# Fitting a nanobody to the helical face of SdhE

A histidine on one helix, next to an alanine-rich stretch of another, was the landmark of this site on SdhE, an FAD assembly factor from a Rhodospirillaceae bacterium. The binder was a 116-residue nanobody. All structures and outcomes here came from computation, so they describe predicted binding, never measured affinity.

Target: MSIDQAMDKRRRRLLFRCWHRGTKEVDILLGGFADAHVETMDDSELDKLEQLLEQNDIDLYNWITAKFPWPANIENEITAALSAFCAKGKHR

Starting nanobody: EVQLVESGGGQVETGGSLRLSCQASGSVSRILVYAWFRQRPGKEREFVATIAVRGGLTTYGSSVKGRFTISRDNAKSTVYLQMNSLKPEDTAVYYCYAHLRGSISWGQGTQVTVSS

Predicted starting complex, target first:
């Protein structure tokens, strides 16, 4: 039995949700992040990701790409890691 | 406000190793994640790795996964990047990054040069 076959239903569902939002840009951003993290997240981190997925795609895209700051009531370690993972651009 | 200071850059031969450090000061309690980015000559700044200040969340860019390891010491407000099996394409200025509640901070960068 492989480790991949041991991944639980909650994590598999989250992976599916991140990749299948229906907006190509958001699917790539969230899906890529989920591929990198979901298997090793603890329950608290999974809770935070699940709550984040309740937001609409336009808001998510604008926050992840830093067009607008994350709202204070949403911002946490998961949103910060997501922003860093997806960050691109020039500095200095 | 948080200030980030990188150190540990330098010149190393292909296949070698370096360990970068970044020490944070100021409002360090507001930091959610640390990250490393790099800018290779003539390229855009690119993501290297991130680590959450709490929990075990880490992420790596595909070009460095398996060779680089990010770690942290919260008591010292310091993040590290262990770079192994270095290649000439790893030559870049490496930047420390901190995502705080409400803001982002960048370090000034440290040069890593990998000779063939």
């Amino acid at each position: 039995m492989s480790i991949d076959q041991a991944m639980d239903k909650r994590r598999r569902r989250l992976l599916f949700r991140c990749w299948h939002r229906g907006t190509k840009e958001v699917d790539i951003l969230l899906g890529g992040f989920a591929d990198a993290h979901v298997e090793t997240m603890d329950d608290s981190e999974l809770d935070k990701l699940e709550q984040l997925l309740e937001q609409n795609d336009i808001d998510l895209y604008n926050w992840i790409t830093a067009k607008f700051p994350w709202p204070a009531n949403i911002e946490n370690e998961i949103t910060a890691a997501l922003s860093a993972f997806c960050a691109k651009g020039k500095h200095r | 406000e948080v200030q980030l200071v990188e150190s540990g850059g330098g010149q190393v031969e292909t296949g070698g190793s370096l360990r970068l450090s970044c020490q944070a000061s100021g409002s360090v309690s507001r930091i959610l994640v640390y990250a490393w980015f790099r800018q290779r000559p003539g390229k855009e700044r690119e993501f290297v790795a991130t680590i959450a200040v709490r929990g075990g969340l880490t992420t790596y860019g595909s070009s460095v996964k398996g060779r680089f390891t990010i770690s942290r010491d919260n008591a010292k407000s310091t993040v590290y990047l262990q770079m192994n099996s270095l290649k000439p394409e790893d030559t870049a200025v490496y930047y420390c990054y901190a995502h705080l509640r409400g803001s982002i901070s960048w370090g000034q960068g440290t040069q890593v040069t990998v000779s063939s």

Numbering is sequential along each chain, without an antibody scheme. At the start, the nanobody's CDR2 lay against that histidine, target His37. CDR1 covered target Ala80 and Ala81, CDR3 reached target Glu75, and framework aromatics rested on target Ala84 and Phe85. Each step made substitutions in the best nanobody so far, the baseline.

## CDR1 and CDR2 over the target's helices

Consider step 1, leucine 32, valine 33 and threonine 59 each to tyrosine, with leucine 57 to serine, which greatly worsened predicted binding. No reliable pose emerged. Leu32 and Val33 had packed around target Ala80, Leu57 against target Met41 and Ala81, and Thr59 had hydrogen-bonded to target His37. The rings may have crowded the interface while serine left a gap.

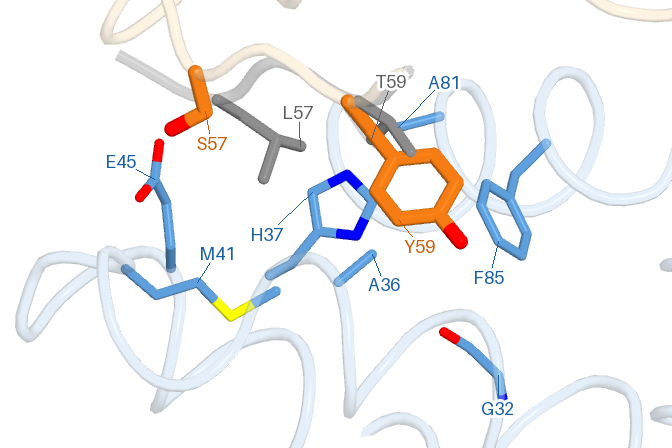
Threonine 59 to tyrosine and leucine 57 to serine overlaid on the earlier pose, with old side chains gray, new ones orange and target residues, including His37, Met41 and Phe85, blue. In every panel, a dashed line is a polar contact in that particular model; the text counts only contacts that most of the models share.

In step 2, the variant with tyrosine 34 to tryptophan and threonine 58 to arginine was predicted to engage the target about as strongly as the baseline did. Neither aromatic at 34 made steady contact. Position 58 lost its backbone hydrogen bond to target His37 and only grazed target Thr40, apparently at little cost. The baseline stayed.

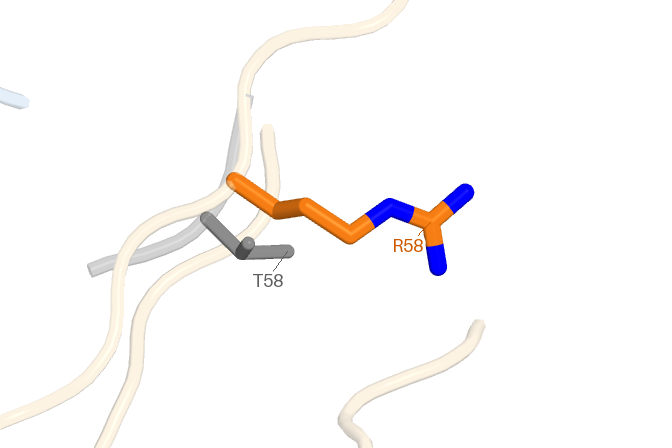
Threonine 58 to arginine, with no target residue close enough to draw.

Step 3 combined leucine 32 to aspartate, alanine 52 to leucine, leucine 57 to valine and leucine 100 to glycine. Its predicted binding was judged far worse, with no dependable pose. Ala52 and Leu100 had made only marginal contact, but Leu32 had packed against target Glu75 and Glu77, where an aspartate would plausibly be repelled.

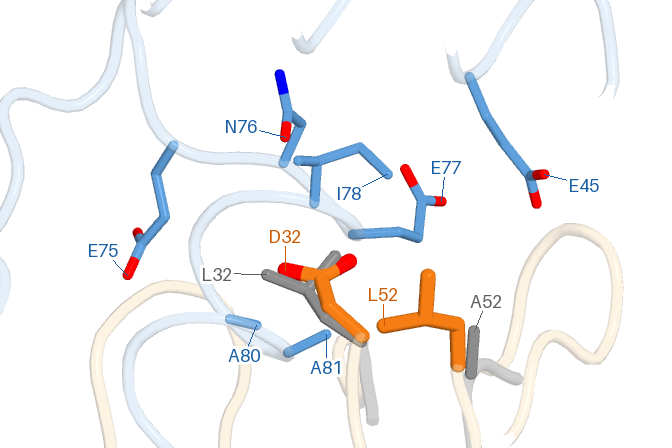
Leucine 32 to aspartate and alanine 52 to leucine on the earlier pose, near target Glu75, Glu77 and Ala80.

Once step 4 put in leucine 32 to glutamate, alanine 35 to aspartate, alanine 52 to leucine and tyrosine 97 to phenylalanine, expected affinity was much lower. The complex could not be placed with confidence. Position 32 again brought an acid toward acids, and Asp35 risked burying a charge by target Ala84, which Ala35 had brushed and Tyr97 had covered.

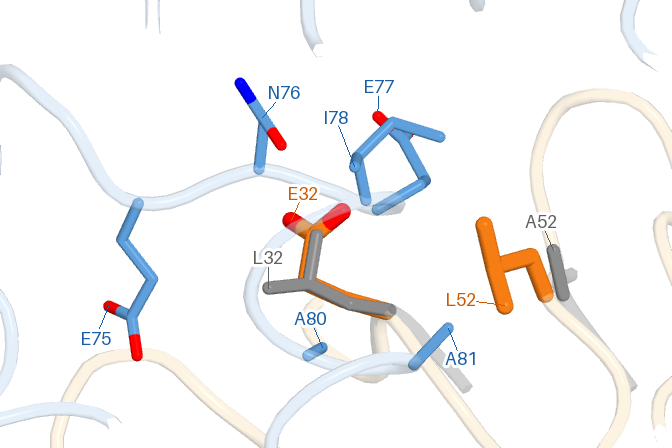
Leucine 32 to glutamate and alanine 52 to leucine on the earlier pose, near target Glu75, Asn76 and Glu77.

## The loops facing target Glu45 and Glu75

For step 5, the model said that glycine 56 to serine, threonine 58 to arginine, histidine 99 to serine and leucine 100 to histidine strengthened the interface. Gly56 had hardly reached target Glu45. Ser56 hydrogen-bonded to it through both side chain and backbone, and the Leu57 backbone joined in. Hydroxyls and backbone amides suit a carboxylate, which may have outweighed losing the bond from His99 to target Glu75. Arg58 again skimmed target Thr40, and His100 made no steady contact. All four substitutions entered the baseline.

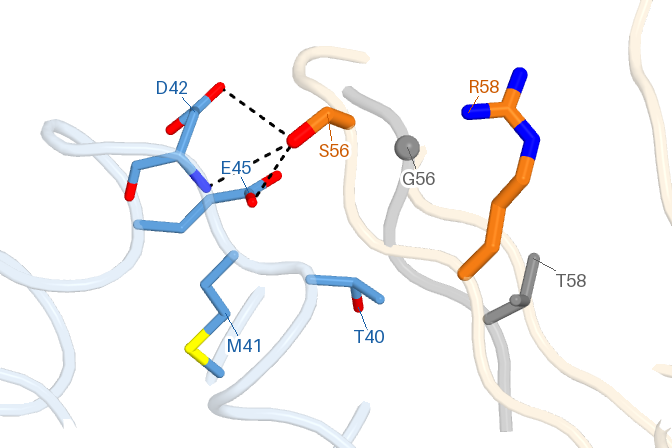
Glycine 56 to serine and threonine 58 to arginine, with target Thr40, Asp42 and Glu45.

In step 6, the form with threonine 50 to isoleucine, alanine 52 to glutamine, serine 56 to leucine and leucine 57 to tyrosine gripped far less tightly in the prediction. Its pose was unresolved. Leu56 lacked the hydroxyl that had bonded to target Glu45, and every replacement was larger, perhaps too much for a loop lying against target His37 and Glu77.

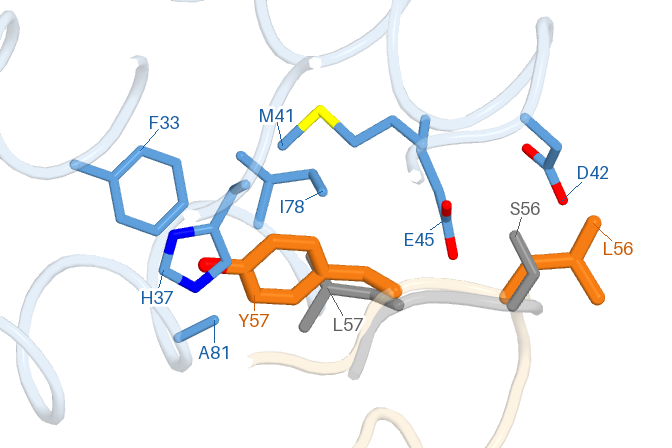
Leucine 57 to tyrosine and serine 56 to leucine on the earlier pose, near target His37, Met41 and Glu45.

Step 7 took leucine 57 to valine and glycine 102 to leucine, which sharply worsened predicted binding and left the pose uncertain. Leu57 had reached target His37, Ile78 and Ala81, and valine may have fallen short. Gly102 had offered a backbone hydrogen bond to target Glu75, which a side chain could have disturbed.

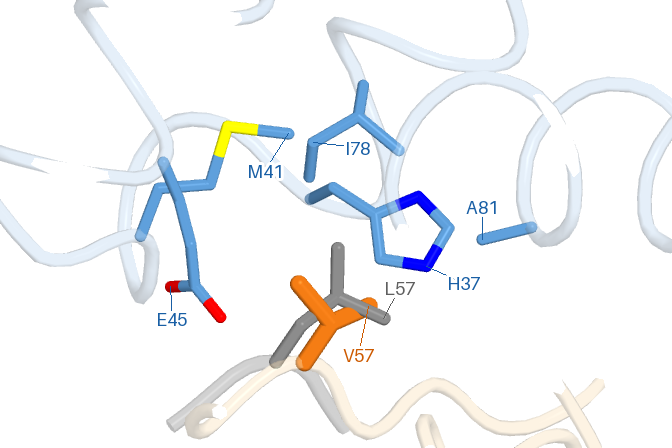
Leucine 57 to valine, with target His37, Ile78 and Ala81.

The step 8 variant, with leucine 32 to asparagine, alanine 52 to lysine, and glycine 55 and serine 56 both to arginine, was computed to engage the target far less strongly. No convincing pose formed. Positive charges might seem to suit target Asp42, Glu45 and Glu77, but these long side chains replaced small ones lying close to the surface. Asn32 also gave up leucine's nonpolar surface by target Ala80.

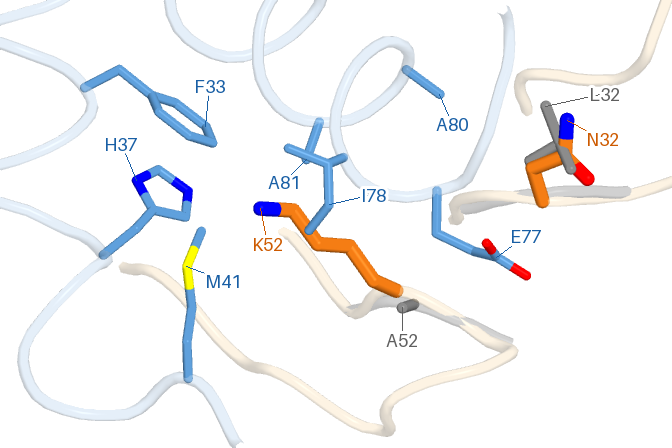
Leucine 32 to asparagine and alanine 52 to lysine on the earlier pose, near target Glu77, Ile78 and Ala80.

Step 9 brought leucine 32 to methionine, arginine 54 to proline, serine 56 to threonine and tyrosine 97 to phenylalanine. Modelled binding was judged far worse, without a trustworthy pose. Proline could not keep the salt bridge from Arg54 to target Glu77, and it may have bent CDR2 away from target Glu45. The other substitutions were conservative but could not be cleared of blame.

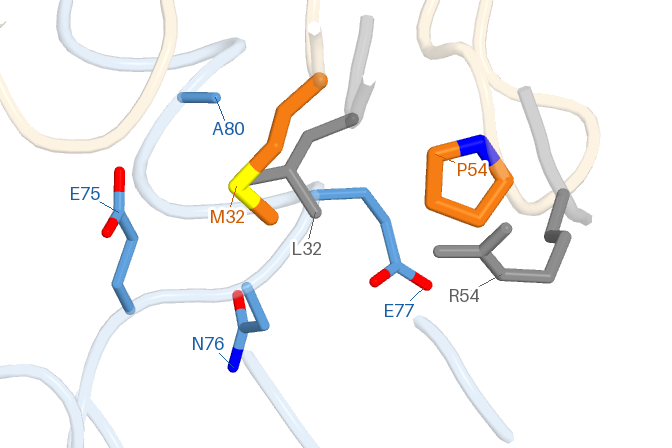
Leucine 32 to methionine and arginine 54 to proline, with target Glu75, Glu77 and Ala80.

With leucine 32 to tyrosine and serine 56 to leucine in place at step 10, predicted affinity was lower. The pose was again doubtful. Leucine's fit against target Asn76 and Ala80 and serine's hydroxyl at target Glu45 were removed together, so either could have accounted for the loss.

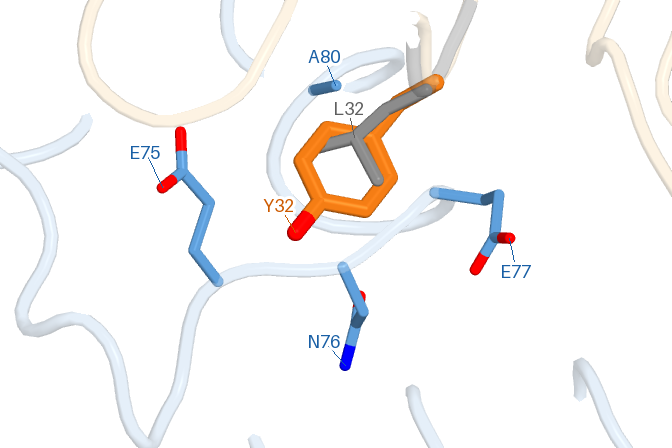
Leucine 32 to tyrosine, with target Glu75, Asn76 and Ala80.

## Around target His37

At step 11, the model said that leucine 57 to isoleucine, threonine 59 to phenylalanine, tyrosine 97 to tryptophan and arginine 101 to threonine weakened the interface. Ile57 still packed on target Ile78 and Ala81 but lost His37 and the backbone bond to Glu45. Phe59 added contact with target Phe33 while giving up the hydrogen bond to His37. Trp97 stayed on target Ala84, and Thr101 lost arginine's bond to the target Glu75 backbone. Extra aromatic surface apparently did not repay the missing hydrogen bonds.

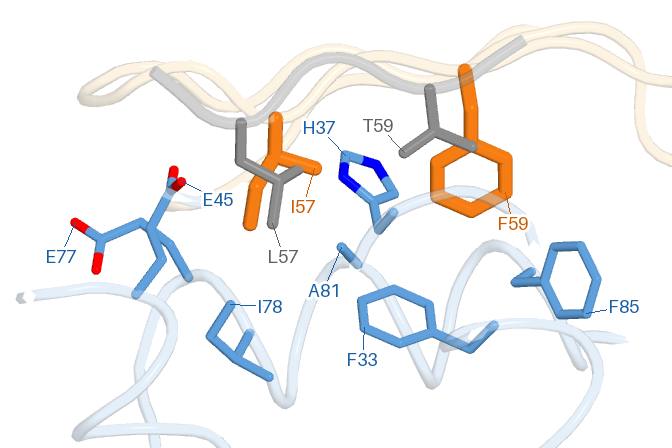
Leucine 57 to isoleucine and threonine 59 to phenylalanine, with target Phe33, His37, Ile78 and Phe85.

In step 12, the form with threonine 50 to serine and threonine 59 to glycine gripped far more tightly in the prediction. Ser50 took over the hydrogen bond to target His37, which Thr50 had hardly touched, while Gly59 only brushed target Ala36 and His37. The smaller residues probably let the surfaces settle closer: Phe47 now packed on target His37, Ser56 met target Asp42, and the Arg58 backbone bonded to target Thr40. This came despite losing the Arg54 salt bridge and the Ser56 side-chain bond to target Glu45. The pair joined the baseline.

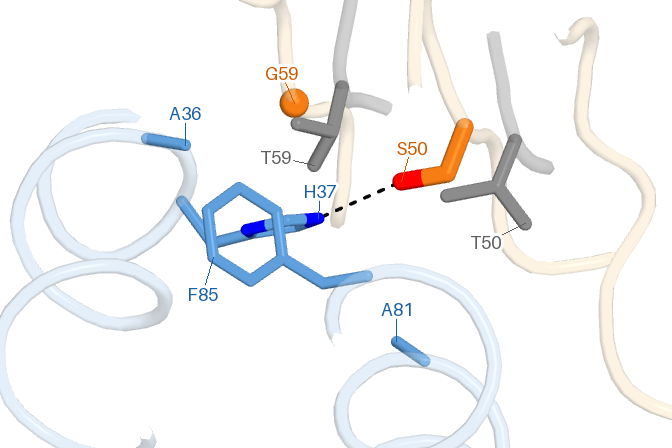
Threonine 59 to glycine and threonine 50 to serine, with target Ala36, His37 and Phe85.

Consider step 13, alanine 35 and alanine 52 both to serine, histidine 100 back to leucine and isoleucine 104 to valine, which improved predicted binding. Ala52 had packed on target Glu77, whereas Ser52 hydrogen-bonded to target Glu45. Ser56 now bonded to the backbone of target Thr40 and Asp42, and Leu32 regained target Glu77. Positions 35, 100 and 104 made little or no contact, so Ser52 was the likeliest contributor, though it was not tested alone. All four were carried forward.

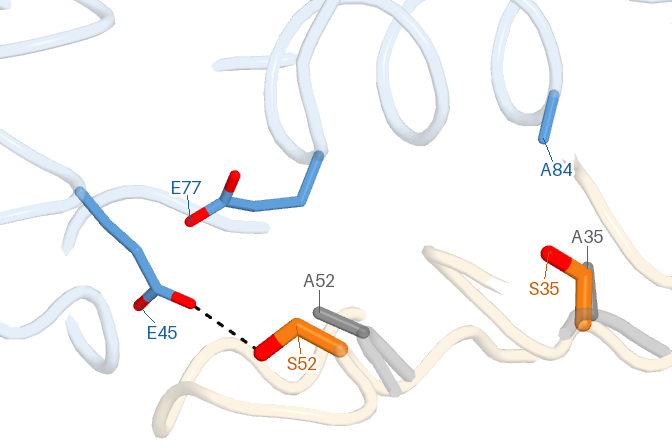
Alanine 52 to serine and alanine 35 to serine, with target Glu45, Glu77 and Ala84.

## The alanine patch and its rim

The step 14 variant, valine 33 to isoleucine with glycine 59 to arginine, was predicted to engage the target far less strongly than the baseline did. It had no settled pose. Val33 had fitted against target Glu77, Ala80 and Ala81, perhaps with no room to spare, and arginine probably crowded the space beside target His37.

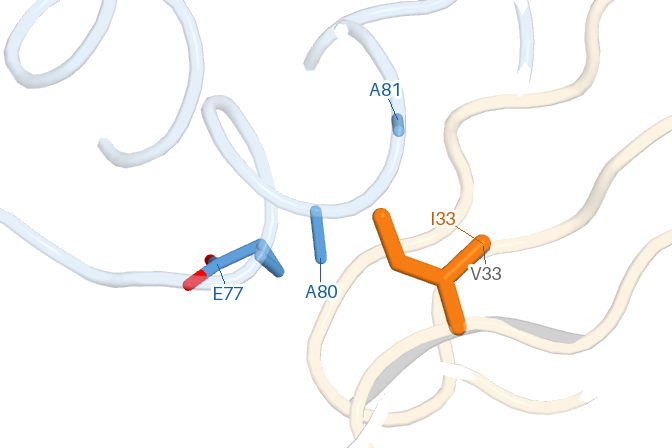
Valine 33 to isoleucine on the earlier pose, near target Glu77, Ala80 and Ala81.

Step 15 combined leucine 32 to isoleucine, serine 50 to threonine, leucine 57 to histidine and arginine 101 to asparagine. Computed binding was judged far worse, and no credible pose remained. His57 put a polar ring where leucine had met target Met41 and Ala81. The Ser50 bond to target His37, the Arg101 bond to target Glu75 and the Leu32 packing were also at risk.

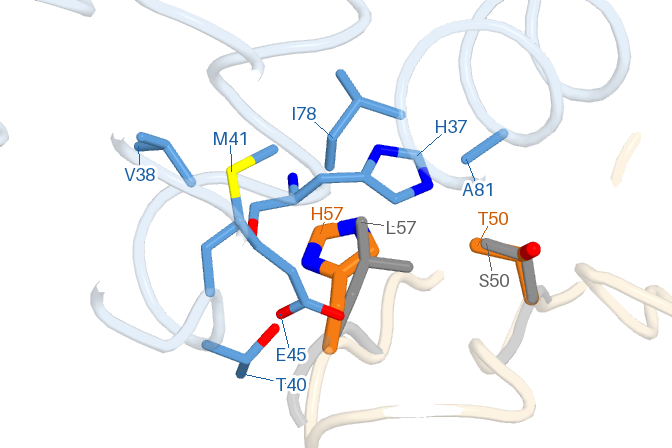
Leucine 57 to histidine and serine 50 to threonine on the earlier pose, near target His37, Met41 and Ala81.

Once step 16 introduced leucine 57 to arginine and glycine 102 to histidine, expected affinity fell steeply. The binding position was unclear. As in step 7, both the nonpolar contact at 57 and the backbone approach to target Glu75 were challenged, and nearby target Glu45 apparently did not make arginine worthwhile.

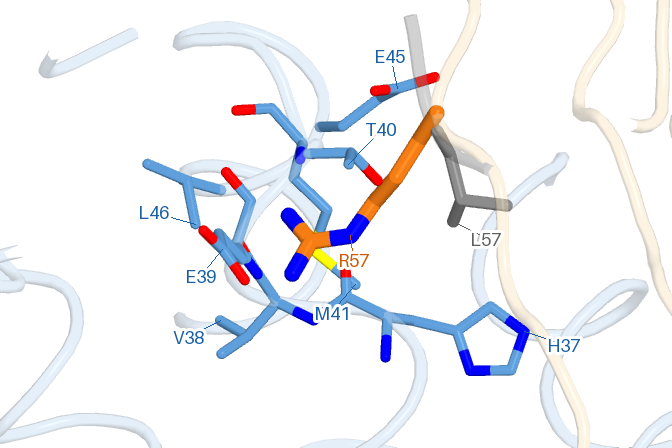
Leucine 57 to arginine on the earlier pose, near target His37, Met41 and Glu45.

For step 17, the model said that leucine 32 to histidine, valine 33 to asparagine, glycine 55 to histidine and leucine 57 to tryptophan greatly weakened the interface. It gave no firm pose. The aliphatic side chains covering target Ala80 and Ala81 all became polar or bulky, and His55 added a ring where glycine had skimmed target Asp42 and Glu45.

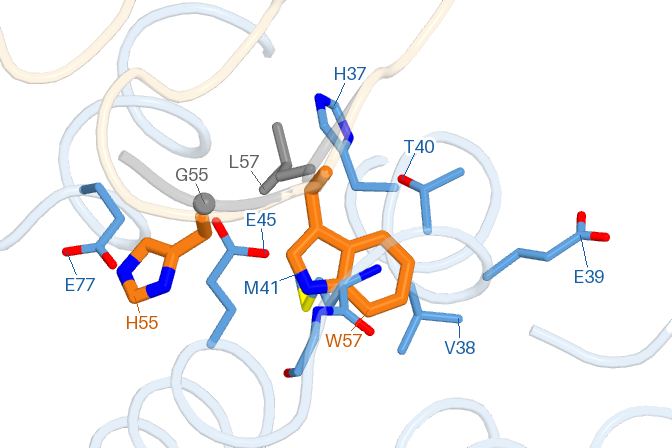
Leucine 57 to tryptophan and glycine 55 to histidine on the earlier pose, near target His37, Asp42 and Glu45.

In step 18, the form with serine 52 to alanine, serine 56 to glycine, glycine 59 to threonine and arginine 101 to histidine gripped far less tightly in the prediction. Ala52 returned to target Glu77, and the hydrogen bonds from 52 and 56 to target Thr40, Asp42 and Glu45 vanished. Thr59 reclaimed target His37 from Ser50 and Phe47, while Leu57 lost target Met41. His101 still touched target Glu75 but no longer bonded to it. Much of the CDR2 network had come undone, which probably explained the drop.

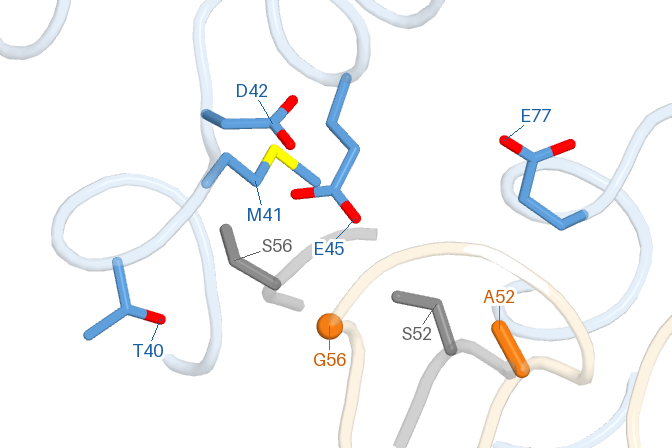
Serine 56 to glycine and serine 52 to alanine, with target Thr40, Asp42, Glu45 and Glu77.

## What this face of SdhE wants

The best design was the baseline from step 13, with a confidently modelled interface and far better predicted binding than the start.

Final nanobody: EVQLVESGGGQVETGGSLRLSCQASGSVSRILVYSWFRQRPGKEREFVASISVRGSLRGYGSSVKGRFTISRDNAKSTVYLQMNSLKPEDTAVYYCYASLRGSVSWGQGTQVTVSS

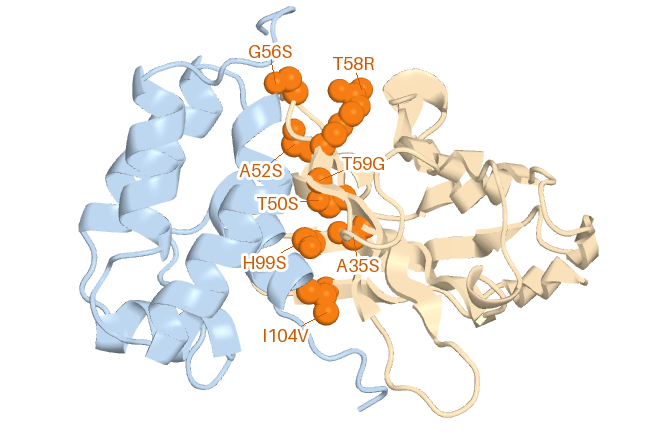
The final complex, with the target pale blue, the nanobody pale orange and side chains that differ from the start as orange spheres.

The predictions favored an aliphatic core: nanobody Leu32 and Val33 over target Ala80 and Ala81, and Leu57 against target His37, Met41 and Ala81. Every variant altering these lost, although always alongside other substitutions. Nanobody Phe37, Phe47 and Tyr97 supplied aromatic packing around target His37, Ala84 and Phe85, and Arg45 reached target His91.

In CDR2 they favored small residues: Ser50 bonding to target His37, Gly59 leaving it room, and Ser52 and Ser56 bonding to target Glu45 and the backbone near Asp42. In CDR3, Arg101 and Gly102 held target Glu75.

They disfavored designs with acids at nanobody position 32, bulk at 52, 55, 56, 59 or 102, or anything but leucine at 57. Even at the target's acidic rim, the predictions preferred serine hydroxyls and backbone hydrogen bonds to a cluster of added long, basic side chains.